Client: Which surface of the target, a DUF6762 family protein from Clostridiaceae, does this nanobody cover?

Target: MMEETTVILMERNKETGYLEKEINSYTLQENGNLVDGIYLVKENDTEIIHLKLTTDRDVEDSEFDAIYDNYNGEEFGEMITSIEEVDDTYNPTWEVVFPFIENRDIFQNKLQEVLNKHKEILDESEKITAEA

Starting nanobody: QVQLQESGGGLVQAGGSLRLSCAASGRSISNYDMGWFRQAPGKEREFVAAVKPNGLIMYYADSVKGRFTISRDNAKNTVFLQMNSLKPEDTAVYYCAGRLSGPLINTAEEYDYWGKGTQVTVSS

The predicted pose of the binder on its target:
């Protein structure tokens, strides 16, 4: 089944944690089911994206830690600034951070590229986990 | 325990619009993925659209993208489907469905709560 994902990017208020101001909406052509959340934070003169990415299935308890262990976040390279595991989630979840791009089409393509890279890394992690 | 009730279906000419509502009761849906599925006679139930709990991530089947918009109002415990530029092929019973958030948002088997459906008929 083909699907298209629309995400509305909101600015998160740093003091309250609430998502308050709509920035833009973006369309993802593939792998949108892996997005768990997205928001923008303003830091002085910079605008920073926080993107939460998760799995495309419910992960068995026995695989949970192995999927994290085998997930090679360094493969993102210069696409992102940082990546961290998100605690206390039902499925393995990662938060990636990278700069916002004001041009709507360029940023939309960047989101798609980050998602596609996540899928590649996740598939390899799951493959390694299943072979162990 | 969540109970779902659809409304807003009916007969409309091709090119027209309808807005479906899904009222939830029994429990707040604020932590639920909510979706719309449809089933035409003799066909499998198919995914139409879904929206994550905060209302900011929406998913659409290719057949309805650009024409349908899903939204939710968590304060009113209600989900909506705005259907524009309707075609005869959109004729179906439309079902509202809900589940705790997770992967496979377009997969009917992953949804725990279902409404009884509302008929949408699009005439040429």

Consultant: Its CDR2 and neighbouring framework run along the target's N-terminal strand, pairing backbones with target Glu4, Thr6 and Ile8. CDR3 reaches a charged target loop spanning Asp56 to Asp58. Numbering is sequential along each chain. All structures and binding effects here are computed, not measured.

Client: Let's compare each variant with the best design so far, the parent sequence. Should the binder substitution L56I be avoided?

Consultant: Yes, predicted binding drops sharply. Binder Leu56, in CDR2, rests against target Ile8 and Met10 and forms a backbone hydrogen bond with Ile8. Isoleucine branches closer to the backbone and may fit less well, though the variant has no reliable placement to show how.

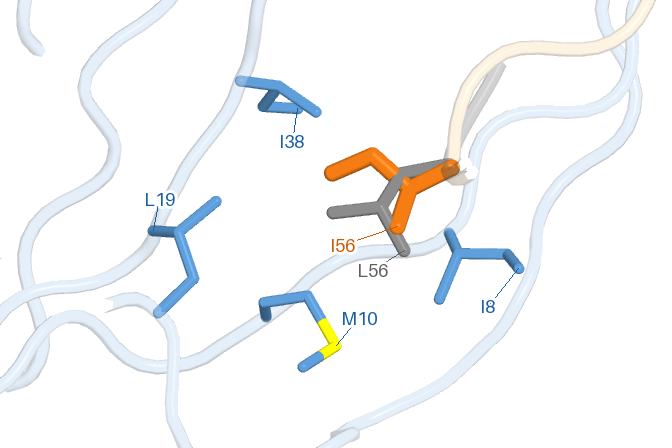
L56I near target Ile8 and Met10, with the old side chain gray, the new one orange and target residues blue. Here and below, any dashes link polar atoms that lie close in one sampled model; the description keeps to bonds found in a majority of the models.

Client: If K52F+M58S+Y59L+N106I went into the binder, would the complex be more or less stable?

Consultant: Much less stable, by prediction. In the parent sequence, Met58 covers target Thr6 and Ile8, Tyr59 hydrogen-bonds to the backbone of target Gly32, Asn106 bonds to target Glu3, and Lys52 grazes target Val35. Losing packing and polar groups together could be costly, but the variant's position is uncertain and no single substitution can be blamed.

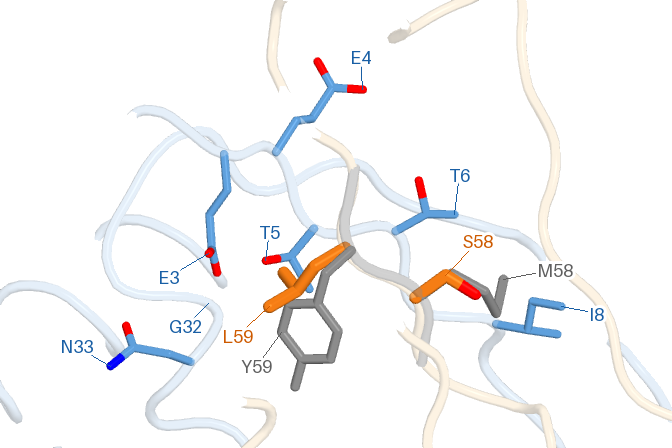
Y59L and M58S superimposed on the parent's pose, near target Thr5, Thr6, Ile8 and Gly32.

Client: Does Y59T make this a better binder?

Consultant: Yes, it is predicted to, and it joins the parent sequence. Binder Tyr59 lies against target Thr5 and bonds to target Gly32, whereas threonine hydrogen-bonds directly to Thr5. A small, strand-favoring side chain may suit this pairing. Elsewhere, binder Phe47 meets target Glu3 and binder Arg99 gains a salt bridge to target Asp58, which binder Pro103 stops touching.

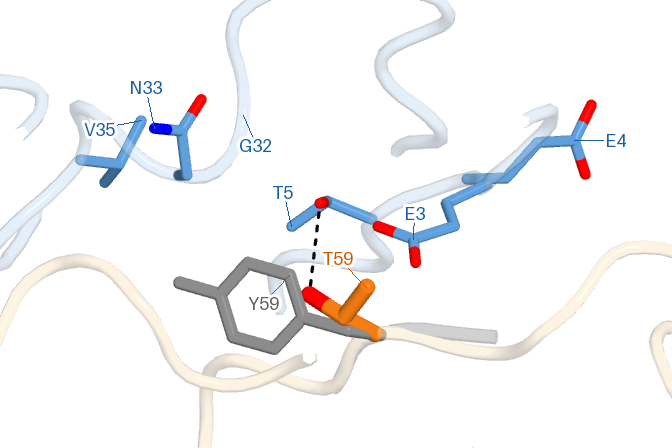
Y59T beside target Glu3, Thr5 and Gly32.

Client: Is I57F one to avoid?

Consultant: Yes, computed binding falls steeply. Binder Ile57, in CDR2, nestles against target Val7 and Val35. An aromatic ring may be too bulky for that hydrophobic patch, although no dependable bound arrangement emerges to confirm it.

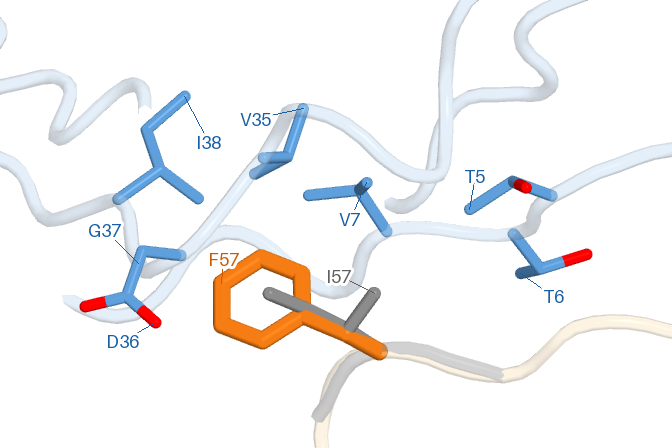
I57F overlaid on the parent's pose, near target Val7 and Val35.

Client: With L56M+R99M, would the complex be more or less stable?

Consultant: Far less stable, as modelled. Binder Met56 keeps leucine's contacts with target Ile8 and Met10, but replacing Arg99 in CDR3 removes the salt bridge to target Asp58. The lost charge pair is a plausible cause, though methionine's different shape could matter too.

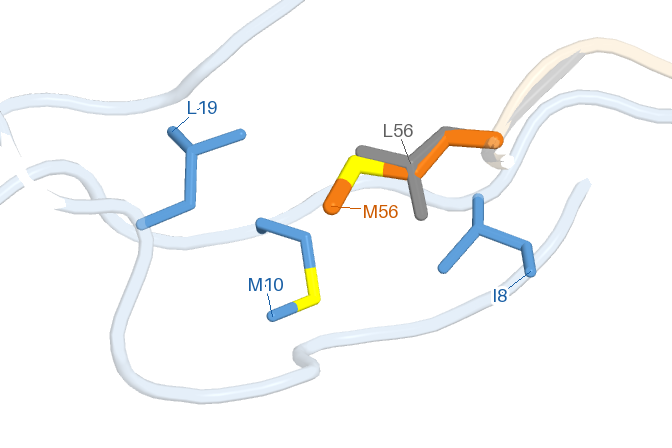
L56M beside target Ile8, Met10 and Leu19.

Client: Does P103T+I105T improve the binder?

Consultant: Yes, predicted binding improves, and both CDR3 substitutions carry forward. Binder Pro103 sits against target Thr55, Asp56 and Arg57. Threonine gives up Arg57 but adds hydrogen bonds to the target's Thr55 backbone and Asn91, which may suit these polar loops. Binder Lys52 also gains a salt bridge to target Asp36. Binder residue 105 has no lasting contact either way, but this pair alone cannot assign the credit.

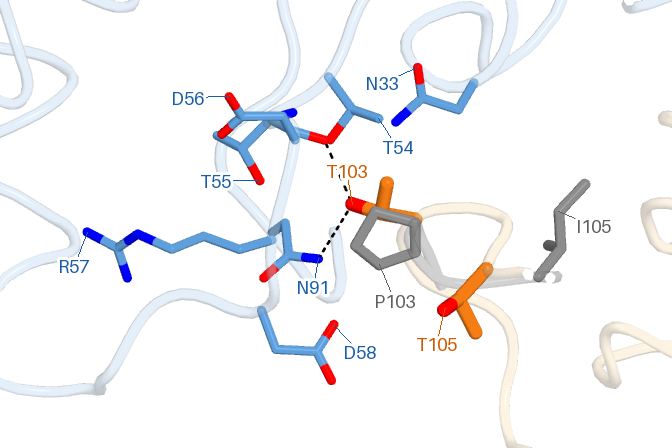
P103T and I105T with target Thr55, Asp56, Arg57 and Asn91.

Client: Should S101M+N106R be avoided?

Consultant: Yes, binding is expected to drop. Binder Met101 lies more fully against target Tyr90 than serine does, and binder Arg106 replaces asparagine's hydrogen bond to target Glu3 with a salt bridge. However, binder Tyr60 loses its backbone bond to target Glu4, and binder Thr59 shifts its hydrogen bond from target Thr5 to the Glu4 backbone. Disturbed strand pairing may outweigh the local gains.

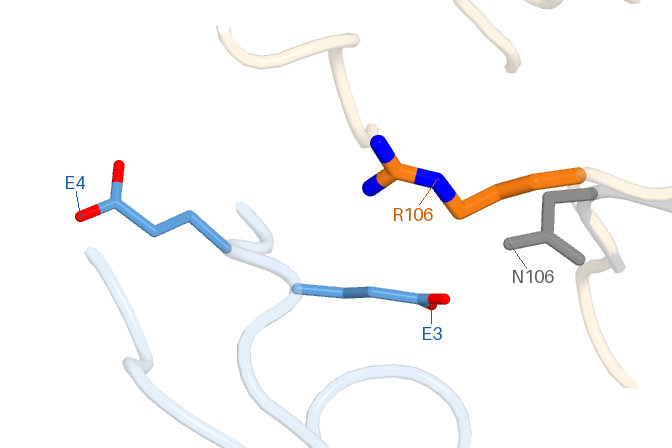
N106R beside target Glu3 and Glu4.

Client: If K52S+N54S+L56I+L104A went in, would the complex gain or lose stability?

Consultant: It is predicted to lose a great deal. Binder Ser52 lacks lysine's salt bridge to target Asp36, binder Ser54 no longer brushes target Leu19, and binder Ile56 misses target Met10. Binder Ala104 gains contacts with target Asn33 and Asp56, but CDR3 loses its bridge to target Asp58 and its bond to target Thr55, while forming other hydrogen bonds. L56I, harmful alone, may explain part of this.

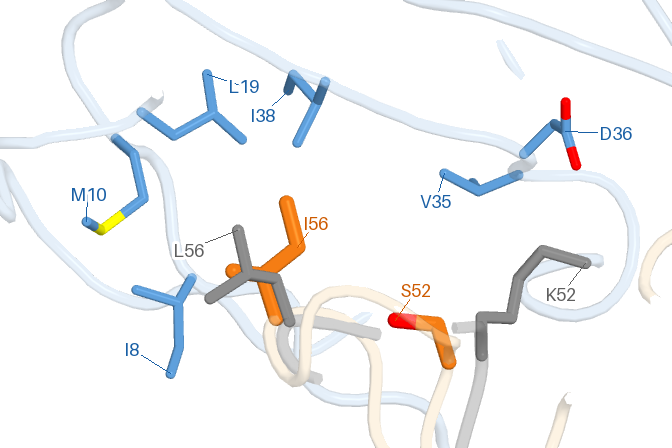
L56I and K52S near target Ile8, Met10 and Asp36.

Client: Does T103P make it a better binder?

Consultant: No, a worse one by prediction. Restoring binder Pro103 recovers contact with target Arg57 but removes the hydrogen bonds to target Thr55 and Asn91. Since binder Thr105 stays, this isolates the value of Thr103, probably because threonine can donate hydrogen bonds and proline cannot.

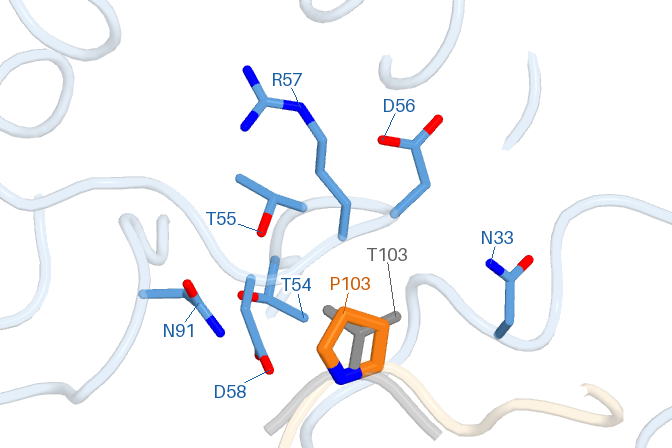
T103P beside target Thr55, Arg57 and Asn91.

Client: Should I steer clear of L104Y?

Consultant: Yes, modelled binding weakens. Binder Leu104 only skims target Asn33, and tyrosine only skims target Asp58, so the ring adds little. Meanwhile, binder Lys52 loses its salt bridge to target Asp36, and binder Ile57 parts from target Gly37. This CDR3 substitution may act indirectly, by unsettling CDR2.

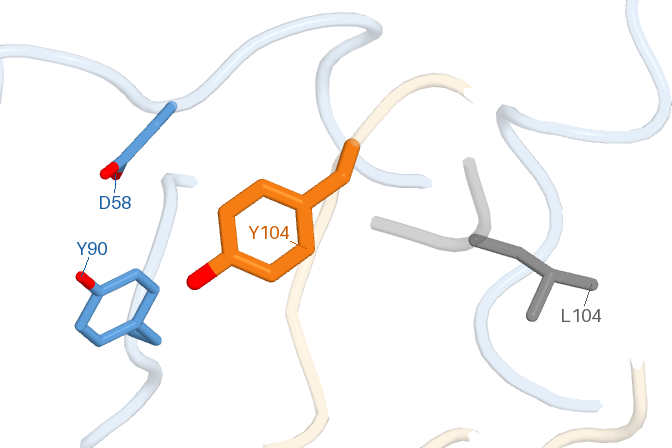
L104Y near target Asp58 and Tyr90, with the parent binder overlaid on the variant's pose.

Client: Would N31G+Y32L+G102K+E110A leave the complex more or less stable?

Consultant: More stable, the predictions say, and all four enter the parent sequence. Binder Lys102 lays its long side chain against target Tyr90, which glycine hardly reaches. Binder Ala110 removes a negative charge near target Asp58, plausibly easing repulsion, and binder Thr103 adds contact with target Thr54. CDR1 residues 31 and 32 have no persistent contact before or after. Which substitution matters most is unresolved.

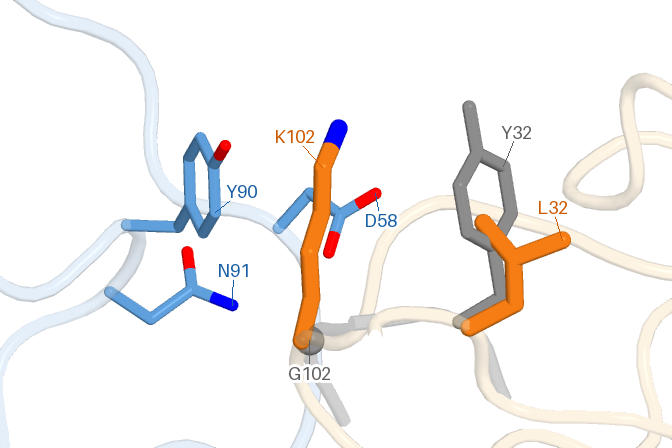
G102K and Y32L with target Asp58, Tyr90 and Asn91.

Client: Is the binder any better with L56D+T103V?

Consultant: No, it is predicted to be far worse. Binder Asp56 keeps the backbone bond to target Ile8 but loses target Met10 and puts a charge on a hydrophobic patch. Binder Val103 resembles threonine in shape, yet lacks its hydroxyl and its hydrogen bonds to target Thr55 and Asn91. Both could contribute.

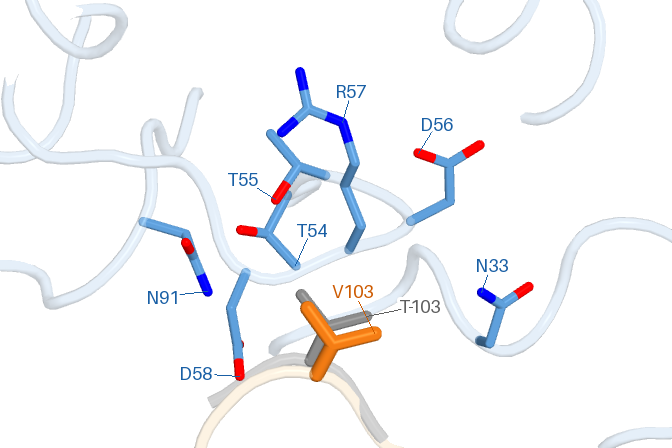
T103V near target Thr55, Asp56, Arg57 and Asn91.

Client: Should L56S be avoided?

Consultant: Yes, expected binding falls a long way. Binder Ser56 still touches target Ile8 and bonds to its backbone, but no longer reaches target Met10. Backbone pairing apparently cannot make up for the loss of leucine's nonpolar side chain.

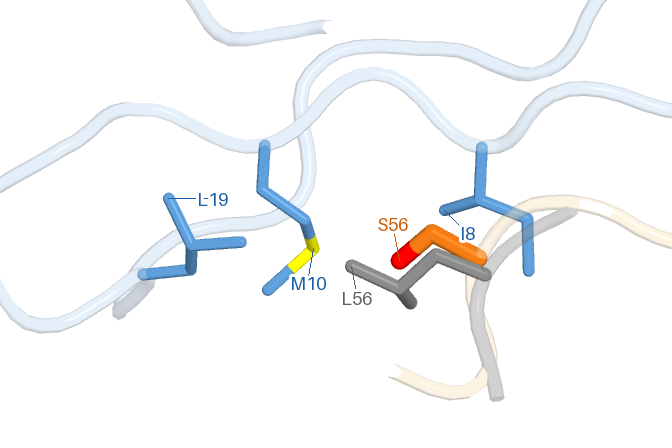
L56S beside target Ile8, Met10 and Leu19.

Client: If the binder carried G55D+S101N, would the complex be more or less stable?

Consultant: Much less stable, as computed. Binder Asn101 turns serine's faint contact with target Tyr90 into a hydrogen bond, and binder Asp55, like glycine, scarcely meets target Ile8. But binder Lys102 leaves that tyrosine, and binder Lys52 and Arg99 lose their salt bridges to target Asp36 and Asp58. Added negative charge near an acidic surface, or lost glycine flexibility, might contribute, though neither substitution is isolated.

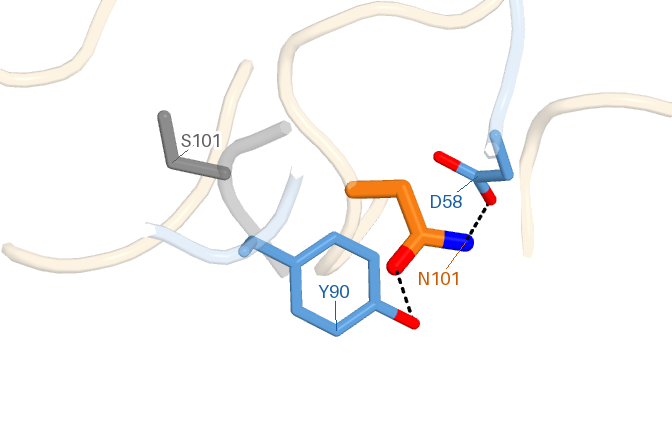
S101N near target Asp58 and Tyr90, with the parent binder superimposed on the variant's pose.

Client: Does L56I make a better binder of the current parent sequence?

Consultant: No, again a far worse one in the predictions. Here binder Ile56 retains leucine's backbone bond and touches both target Ile8 and Met10, so the contacts do not explain the drop.

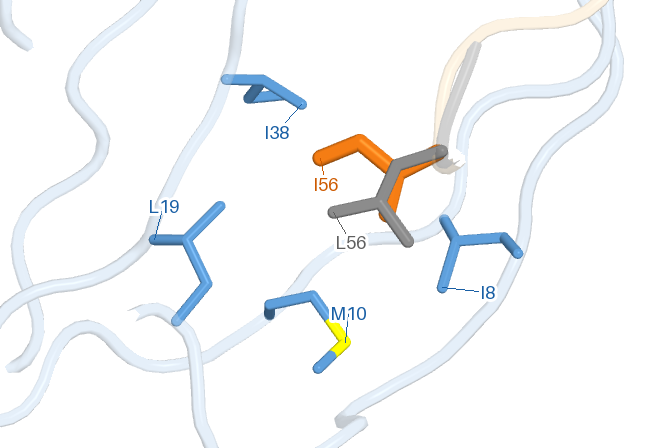
L56I with target Ile8, Met10, Leu19 and Ile38.

Client: Is L56E+L104V best avoided?

Consultant: Yes, predicted binding drops heavily, and the variant cannot be placed with any certainty. Glutamate would bring a charge to where binder Leu56 covers target Ile8 and Met10. That seems the likelier cause, since binder Leu104 merely grazes target Asn33, but the valine may share the blame.

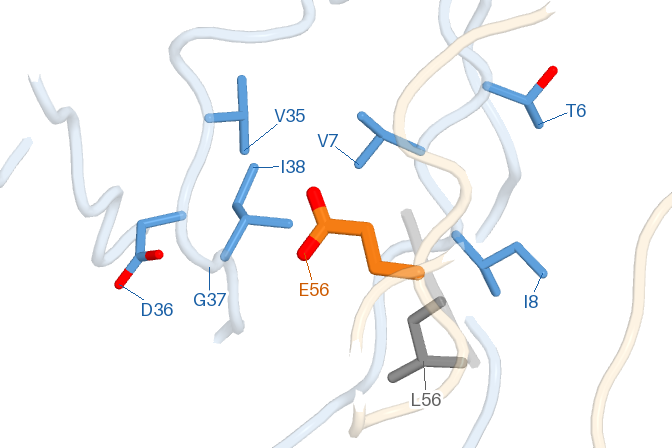
L56E overlaid on the parent's pose, near target Val7, Ile8 and Asp36.

Client: Which design comes out best overall?

Consultant: The one carrying N31G+Y32L+Y59T+G102K+P103T+I105T+E110A. It is predicted to bind far better than the starting nanobody, with a confidently modelled interface.

Final sequence: QVQLQESGGGLVQAGGSLRLSCAASGRSISGLDMGWFRQAPGKEREFVAAVKPNGLIMTYADSVKGRFTISRDNAKNTVFLQMNSLKPEDTAVYYCAGRLSKTLTNTAEAYDYWGKGTQVTVSS

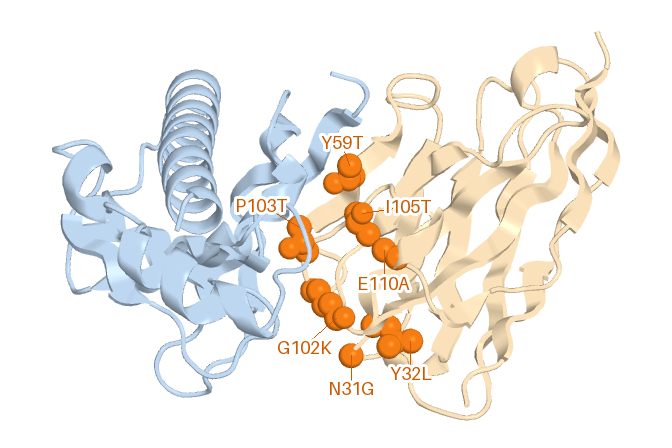
The whole final complex, with the target pale blue, the binder pale orange and side chains that differ from the start as orange spheres.

Client: So what does this target want from a binder?

Consultant: The predictions favor backbone pairing along its N-terminal strand, with binder Leu56, Met58, Tyr60 and Asp62 bonding to target Ile8, Thr6, Glu4 and Met2 respectively. On the binder, they prefer leucine specifically at 56, isoleucine over an aromatic ring at 57, and hydrogen-bonding threonines at 59 and 103.

The favored design also complements the target's acidic residues. Binder Lys52, Lys65 and Arg99 pair with target Asp36, Glu4 and Asp58, binder Asn106 bonds to target Glu3, and binder residue 110 is uncharged. Binder Lys102 adds packing against target Tyr90. These features rest on modelled contacts and combined substitutions, so they are less certain.

The predictions argue against shrinking, charging or reshaping binder Leu56, putting tyrosine at binder position 104, or gaining a local contact at the expense of the strand pairing or existing salt bridges.